Student: Which surface of the target does this binder cover?

Tutor: A largely hydrophobic patch built around exposed beta strands, with helices and loops at its rim. The target is a TIGR02530 family flagellar biosynthesis protein from Sporolactobacillaceae.

Student: Here is the target sequence: MFAQALAAQAGTPLKISKHAQARIAERDIEIKPEQWRAIYEKLNEAKAMGIREPLVLTKDKAIVVSAKNDTVITVMNRSEAKTHIFSNIDGAILLDD

And here is the starting minibinder, 63 residues long: MFWIHVGDYWIDIEKMIDKPKETFSNLSPEQLDLLLEFIDIPPDNQDDDSLRAFKYFVERLAQ

A model of the two together, with the target as the first chain:
Amino acid sequence: MFAQALAAQAGTPLKISKHAQARIAERDIEIKPEQWRAIYEKLNEAKAMGIREPLVLTKDKAIVVSAKNDTVITVMNRSEAKTHIFSNIDGAILLDD
Amino acid sequence: MFWIHVGDYWIDIEKMIDKPKETFSNLSPEQLDLLLEFIDIPPDNQDDDSLRAFKYFVERLAQ
């Protein structure tokens, strides 16, 4: 099942960029419906605070989201995130799951 | 300005380093672990001083 369809099934209008979709498929990344909903809920809060590109951290994933475009830009596991340079983030969202 | 959401809180990192006890008093062990993992991610280079001070405080809390 494509990642974009899973986000829609969770009832969010989040878009998933082509790059993020490819990474989700290649890495066998699983994002649960409640995680999609939590991401969107916090993204709306971030917008109200003027955050443009938050980094969302779950237990095992790092997810960059554009607040302007309601779009997931990229997804990676936490081990990859430790060596990744995030050049444009202006906030972080730490989810318990 | 850099904001962090952890638990039920949005935290301005500059206010965190000014009032660490008030900010961190209700964090669960899981939330602290998430903060520790966040500080291992390379910093955004636009607010290095505030983020550096924040990382120092989080490391002290873990000890």
């Amino acid at each position: 099942m494509f990642a974009q369809a899973l986000a829609a099934q969770a009832g969010t209008p989040l878009k998933i960029s082509k790059h993020a979709q490819a990474r989700i498929a290649e890495r066998d990344i699983e994002i649960k419906p409640e995680q999609w909903r939590a991401i969107y809920e916090k993204l709306n809060e971030a917008k109200a605070m003027g955050i443009r590109e938050p980094l969302v951290l779950t237990k095992d994933k790092a997810i960059v989201v554009s607040a302007k475009n309601d779009t997931v830009i990229t997804v990676m596991n936490r081990s990859e995130a430790k060596t990744h340079i995030f050049s444009n983030i202006d906030g972080a969202i730490l989810l318990d799951d | 300005m850099f904001w962090i959401h952890v638990g039920d809180y949005w935290i301005d990192i500059e206010k965190m380093i000014d009032k660490p006890k008030e900010t961190f008093s209700n964090l669960s062990p899981e939330q602290l672990d998430l903060l520790l993992e966040f500080i291992d991610i390379p910093p955004d280079n636009q607010d290095d001083d505030s983020l550096r001070a924040f990382k120092y405080f989080v490391e002290r809390l873990a000890q």

How do they fit together?

Tutor: The binder's first strand forms backbone hydrogen bonds with target Ala92 and Leu94, while its second strand and third helix cover the neighbouring surface. Every structure we discuss, and every gain, loss or neutral effect, is a computed estimate rather than a measurement. We compare each variant with the best design so far, the reference.

Student: Binder Phe2 lies against target Ile89, Asp90, Gly91 and Ala92. Hypothetically, would Phe2 to Asn make binding worse or better?

Tutor: Worse, by prediction, and no reliable binding arrangement emerges. In this sequence, probably nothing makes up for the ring's coverage of that target loop.

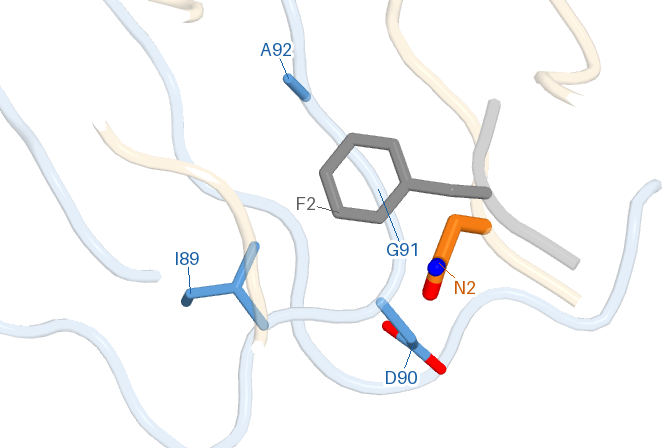
Binder Phe2 to Asn, with the old side chain gray, the new one orange, and target Ile89, Asp90, Gly91 and Ala92 blue. Only one of the repeated predictions is pictured each time, with dashes for its possible hydrogen bonds; the text goes by what most predictions agree on, which may be fewer bonds.

Student: How does binding shift, if at all, with Phe2 to His, Ile4 to Val and Gln31 to Tyr? Binder Ile4 touches target Ala92 and Leu94; Gln31 has no steady partner.

Tutor: It shifts downward in the prediction, leaving the binder's placement uncertain. His and Val both offer less hydrophobic surface, which may matter, but the mutations aren't separated.

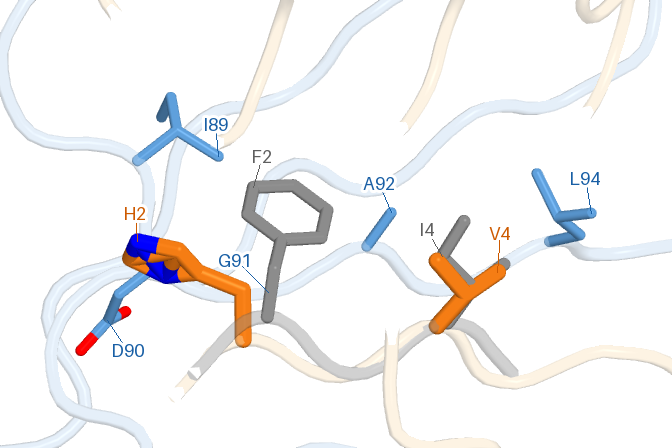
Phe2 to His and Ile4 to Val, beside target Ile89, Asp90, Gly91, Ala92 and Leu94.

Student: What's the likely effect of Phe2 to Tyr, Tyr9 to Arg and Leu34 to Met? Binder Tyr9 makes no lasting target contact, and Leu34 meets target Leu94.

Tutor: Likely a loss in binding. The modelled complex is too uncertain to show which mutation is responsible.

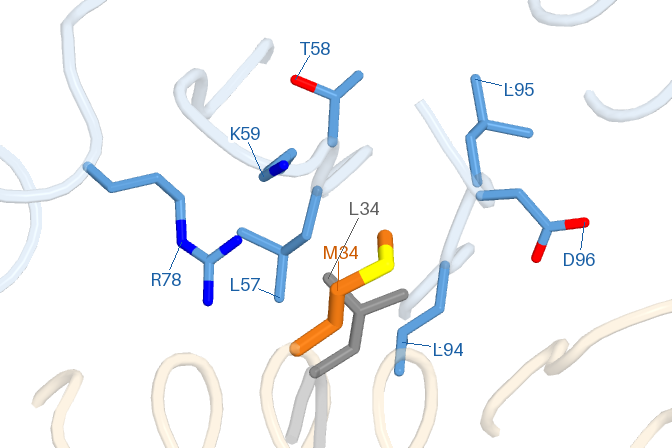
Leu34 to Met, with target residues including Leu94, Leu95 and Asp96.

Student: Binder Phe38, in the third helix, rests on target Leu57, Ala92 and Leu94. Does Phe38 to Asp disrupt association?

Tutor: Yes, predicted association is disrupted, with no dependable pose. A short, charged side chain prefers water and probably suits this greasy patch poorly.

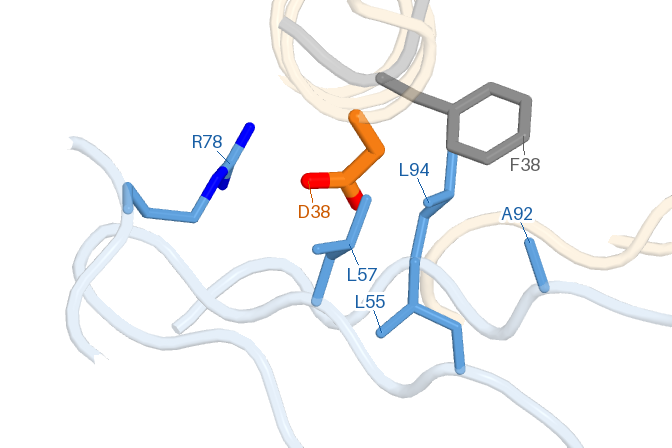
Phe38 to Asp, overlaid on the reference pose near target Leu57, Ala92 and Leu94.

Student: Binder Pro42 sits in a loop without a steady target contact. What verdict would you give Pro42 to Met?

Tutor: Favourable; predicted binding goes up. Met42 reaches target Ile89, so its long, flexible side chain plausibly extends the hydrophobic interface. This variant becomes the reference.

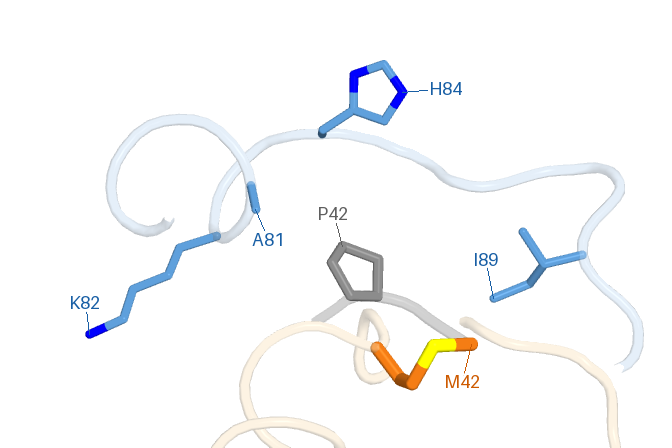
Pro42 to Met, near target Ala81, Lys82, His84 and Ile89.

Student: Would Phe2 to Asn, His5 to Trp and Leu35 to Phe make binding worse or better? Binder His5 touches target Lys42 and Ile93 and pairs through its backbone with Ala92 and Leu94. Binder Leu35 contacts target Leu94.

Tutor: Far worse, by prediction, with no trustworthy placement. Asn2 has already hurt alone, and the two bulkier rings may add crowding.

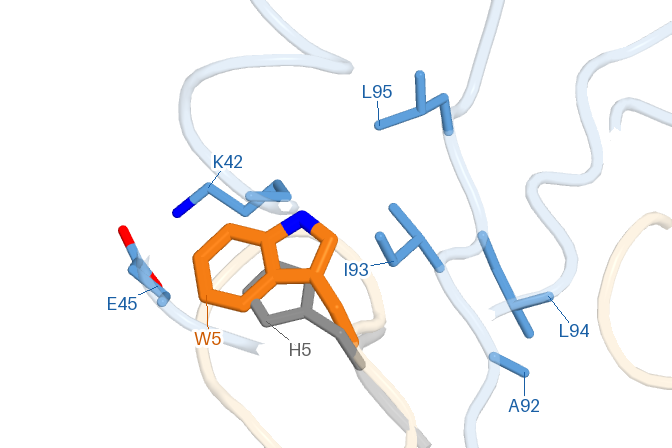
His5 to Trp, with target residues including Lys42, Glu45 and Ile93.

Student: How does binding shift with only Leu35 to Met, at that contact with target Leu94?

Tutor: It doesn't shift appreciably in the prediction. Met35 only grazes target Leu94, suggesting that close contact here is dispensable. The reference keeps Leu35.

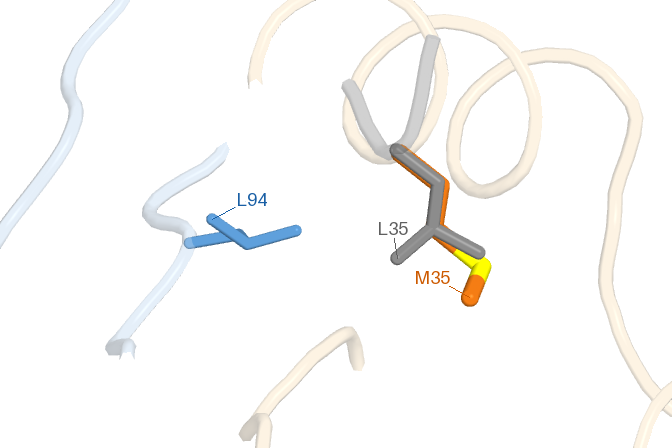
Leu35 to Met, beside target Leu94.

Student: What's the likely effect of Leu34 to Met, Phe38 to Tyr and Gln46 to Phe? In the reference, Leu34 meets target Leu94 and Asp96, Phe38 covers target Leu55, Leu57, Ala92 and Leu94, and Gln46 brushes target Phe86.

Tutor: Likely a loss in binding, and the new contacts can't be trusted. Burying tyrosine's hydroxyl among leucines could be costly, though this variant doesn't isolate that.

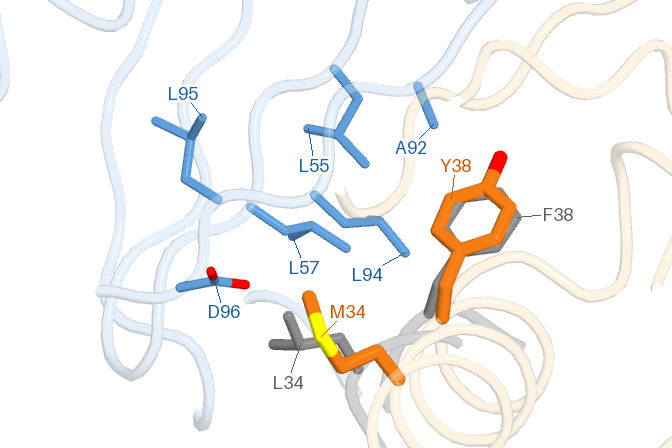
Phe38 to Tyr and Leu34 to Met, near target Leu55, Leu57, Leu94 and Asp96.

Student: Do Met1 to Leu, Ile4 to Leu and Glu37 to Lys disrupt association? Binder Met1 skims target Asp90, Ile4 sits against target Ala92 and Leu94, and Glu37 forms a salt bridge with target Arg78.

Tutor: Yes, predicted association is severely disrupted, and no clear arrangement appears. Lysine would turn attraction to the arginine into repulsion, a reasonable suspect, although either new leucine could contribute.

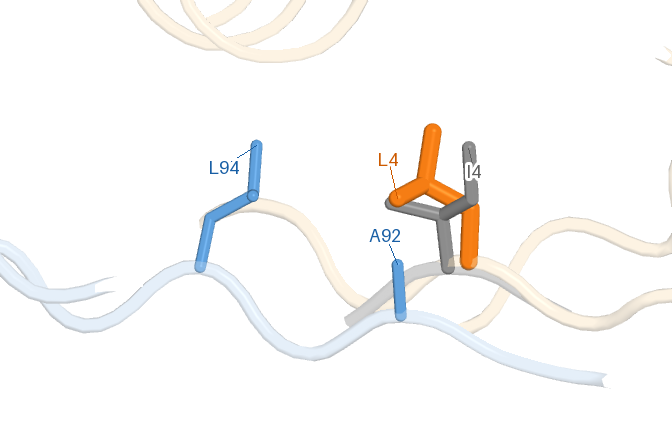
Ile4 to Leu, beside target Ala92 and Leu94.

Student: Binder Trp10, on the second strand, hydrogen bonds to target Glu45 and also nestles against Ala46, Met49, Ile51 and Ile93. What's your verdict on Trp10 to Glu?

Tutor: Strongly unfavourable; predicted binding drops a long way, and the pose is unresolved. Glutamate presumably leaves the hydrophobic site unfilled while bringing a like charge toward target Glu45.

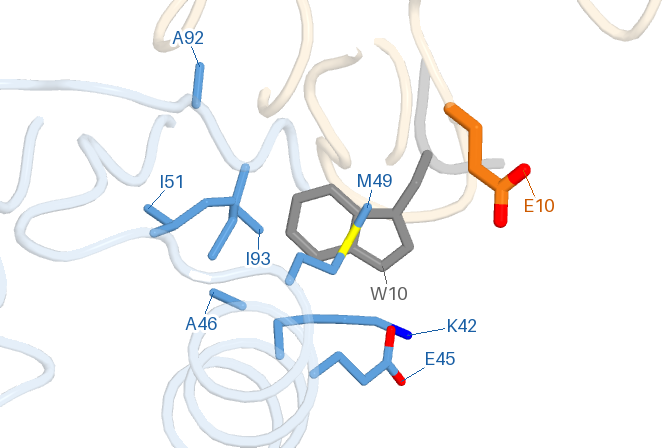
Trp10 to Glu, overlaid on the reference pose near target Glu45, Met49, Ile51 and Ile93.

Student: Would Trp10 to Tyr at that site, together with Glu37 to Asn opposite target Arg78, be worse or better?

Tutor: Far worse in the prediction, again without a credible complex. Tyrosine may not reproduce tryptophan's breadth and hydrogen bond geometry, and neutral asparagine can't form a salt bridge. Either or both could explain it.

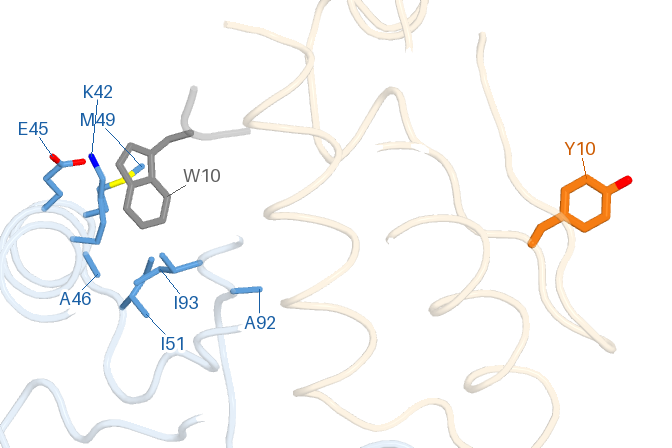
Trp10 to Tyr, overlaid on the reference pose near target Glu45, Met49, Ile51 and Ile93.

Student: How does binding shift with Phe2 to Pro, His5 to Tyr and Phe38 to Ala? The old residues meet the target's Ile89 loop, its Lys42 and Ile93, and its leucine patch, respectively.

Tutor: Predicted binding shifts downward. Pro2 hardly reaches target Asp90, Ala38 retains only target Leu94, and binder Leu34 loses target Asp96. Tyr5 keeps histidine's contacts and adds a hydrogen bond to target Lys42, while binder Pro43 gains target Phe86. Losing both phenyl rings probably outweighs those additions.

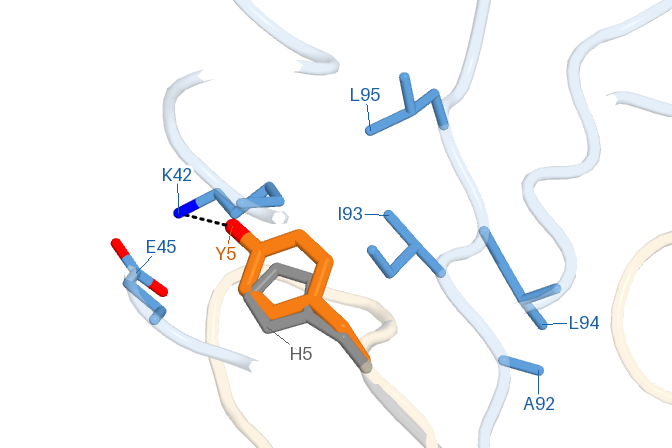
His5 to Tyr, with target residues including Lys42, Ala92, Ile93 and Leu94.

Student: What's the likely effect of replacing those same rings differently, with Phe2 to Trp and Phe38 to Arg?

Tutor: Likely a large loss in binding, with the interface left undefined. Arginine would put a charge on the leucine patch, as aspartate does, and tryptophan may fit the target loop poorly. Their shares are unknown.

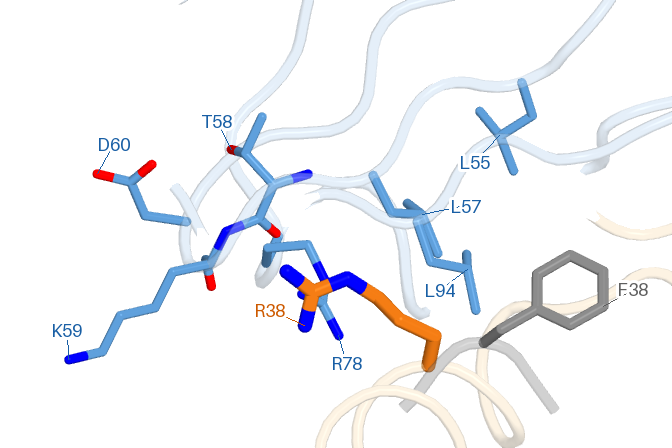
Phe38 to Arg, overlaid on the reference pose near target Leu55, Leu57, Arg78 and Leu94.

Student: Do Glu37 to Arg and Ile41 to Thr disrupt association? Binder Glu37 pairs with target Arg78, and Ile41 fits among target Leu57, Arg78, Ala81 and Phe86.

Tutor: Yes, modelled association is badly disrupted, and the binder has no reliable position. Facing arginines would repel, and small, polar threonine would fill the hydrophobic niche less well; both may contribute.

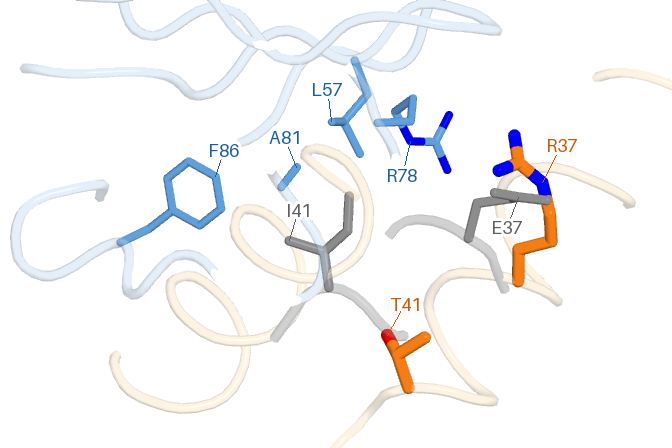
Ile41 to Thr and Glu37 to Arg, overlaid on the reference pose near target Leu57, Arg78, Ala81 and Phe86.

Student: What verdict would you give Leu34 to Met alone, where leucine touches target Leu94 and Asp96?

Tutor: Favourable; computed binding goes up. Met34 contacts target Leu94 and Leu95, while binder Glu37 loses its packing against target Arg78 but retains the salt bridge. Flexible methionine may follow the target strand more comfortably, which suggests the earlier losses involving it arise from the accompanying mutations. Met34 joins Met42 in the reference.

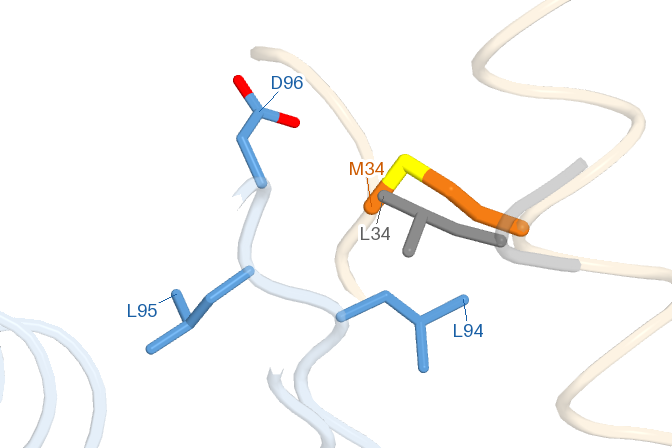
Leu34 to Met, beside target Leu94, Leu95 and Asp96.

Student: Would Trp3 to Lys, His5 to Tyr and Gln31 to Asn make binding worse or better? Binder Trp3 leans on target Met49 and Ile51, His5 on target Lys42 and Ile93, and Gln31 has no regular partner.

Tutor: Better, by prediction. Lys3 keeps target Met49 and the backbone bond to Ala92, though it loses Ile51 in this model. Tyr5 preserves the strand pairing and again hydrogen bonds to target Lys42, and Asn31 stays unengaged. Binder Met34 gains target Asp96, although binder Glu30 now brings a like charge near that aspartate. The tyrosine bond may help, but no mutation can take sole credit. All three enter the reference.

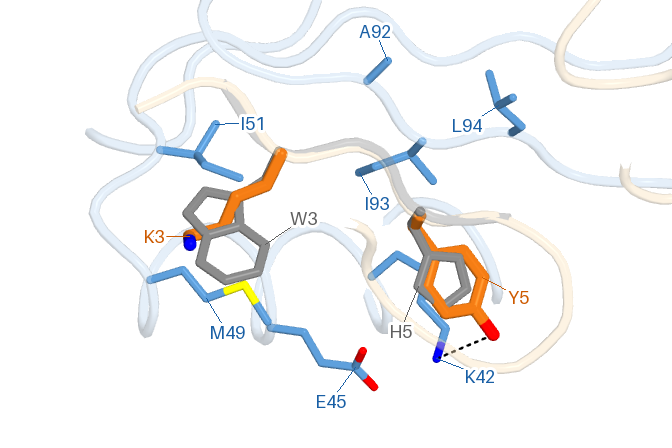
His5 to Tyr and Trp3 to Lys, near target Lys42, Met49, Ile51 and Ile93.

Student: How does binding shift with Phe2 to Asn and Gln46 to Lys? Binder Phe2 still covers target Ile89 through Ala92, and Gln46 now hydrogen bonds to the backbone of target Phe86.

Tutor: It shifts upward in the prediction. Asn2 merely brushes target Asp90 and Lys46 has no steady contact, but binder Met1 now settles against target Ile89, Asp90 and Gly91. Methionine may take over the ring's job, which could explain why Asn2 is tolerated here despite hurting the starting design. Neither mutation is isolated in this background, and both are carried forward.

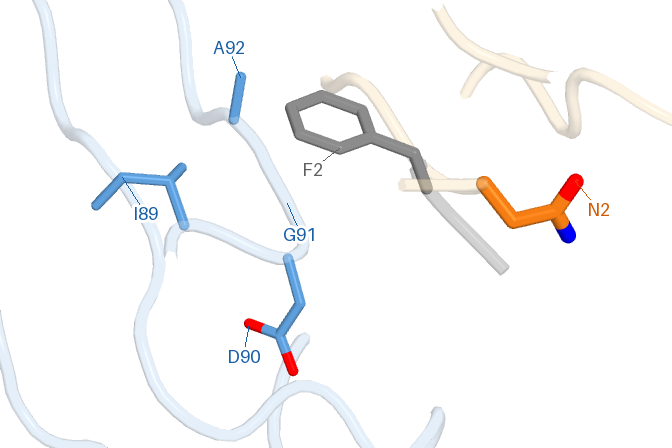
Phe2 to Asn, beside target Ile89, Asp90, Gly91 and Ala92.

Student: Binder Asp40, in the third helix, makes no consistent target contact. What's the likely effect of Asp40 to Glu?

Tutor: Likely a loss in binding. Glu40 makes none either, so the contacts don't explain it. Asp40 stays.

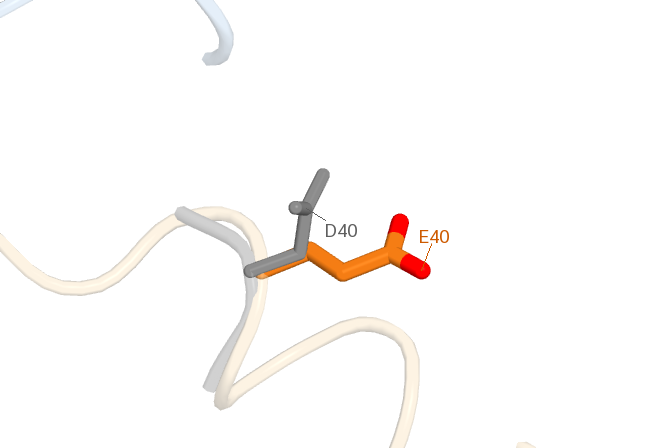
Asp40 to Glu, with no target residue close enough to draw.

Student: Binder Asn45, in a loop, also lacks a steady target partner. Does Asn45 to Ala disrupt association?

Tutor: Yes, predicted association is weakened. Ala45 is equally unengaged, so the interface offers no explanation, and the reference keeps Asn45.

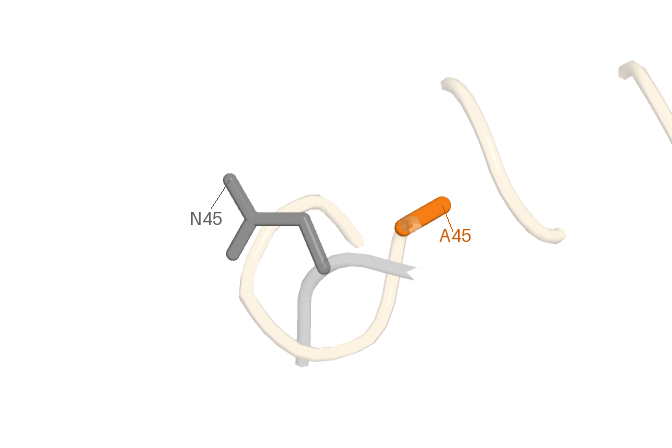
Asn45 to Ala, with no target residue within drawing distance.

Student: Which design is best overall?

Tutor: The one carrying Phe2 to Asn, Trp3 to Lys, His5 to Tyr, Gln31 to Asn, Leu34 to Met, Pro42 to Met and Gln46 to Lys. It is predicted to bind far better than the start, with a confidently modelled interface.

Its sequence is: MNKIYVGDYWIDIEKMIDKPKETFSNLSPENLDMLLEFIDIMPDNKDDDSLRAFKYFVERLAQ

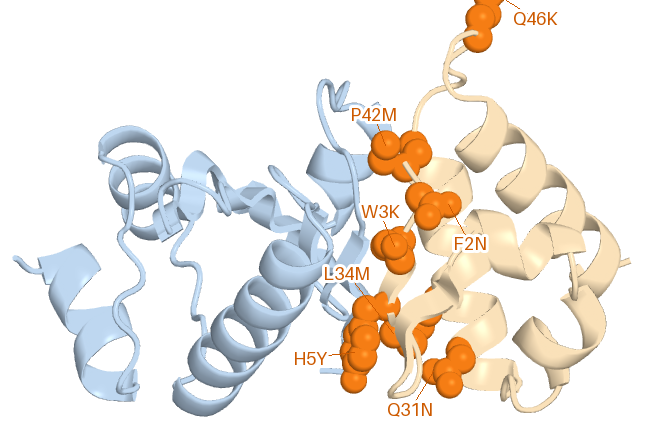
The whole final complex, with the target pale blue, the binder pale orange, and side chains that differ from the start as orange spheres.

Student: So what does this target want from a binder?

Tutor: The predictions favour a binder strand paired with target Ala92 and Leu94, with hydrophobic Ile4 and Val6 against that leucine and Tyr5 reaching target Lys42. Alongside it, they favour the broad ring of binder Trp10, which covers target Met49, Ile51 and Ile93 and hydrogen bonds to Glu45.

On the binder's helix, they favour nonpolar Phe38 and Ile41 around target Leu57, acidic Glu37 opposite target Arg78, and flexible Met34 along target Leu94 to Asp96. The target's Ile89 loop appears to want hydrophobic cover, supplied by binder Met42 together with either Phe2 or Met1.

They argue against charge at binder positions 10 and 38 and, from combined mutations only, against giving up the acid at 37 or making 41 polar. Even modest changes away from the contacts, as at binder Asp40 and Asn45, can cost predicted binding.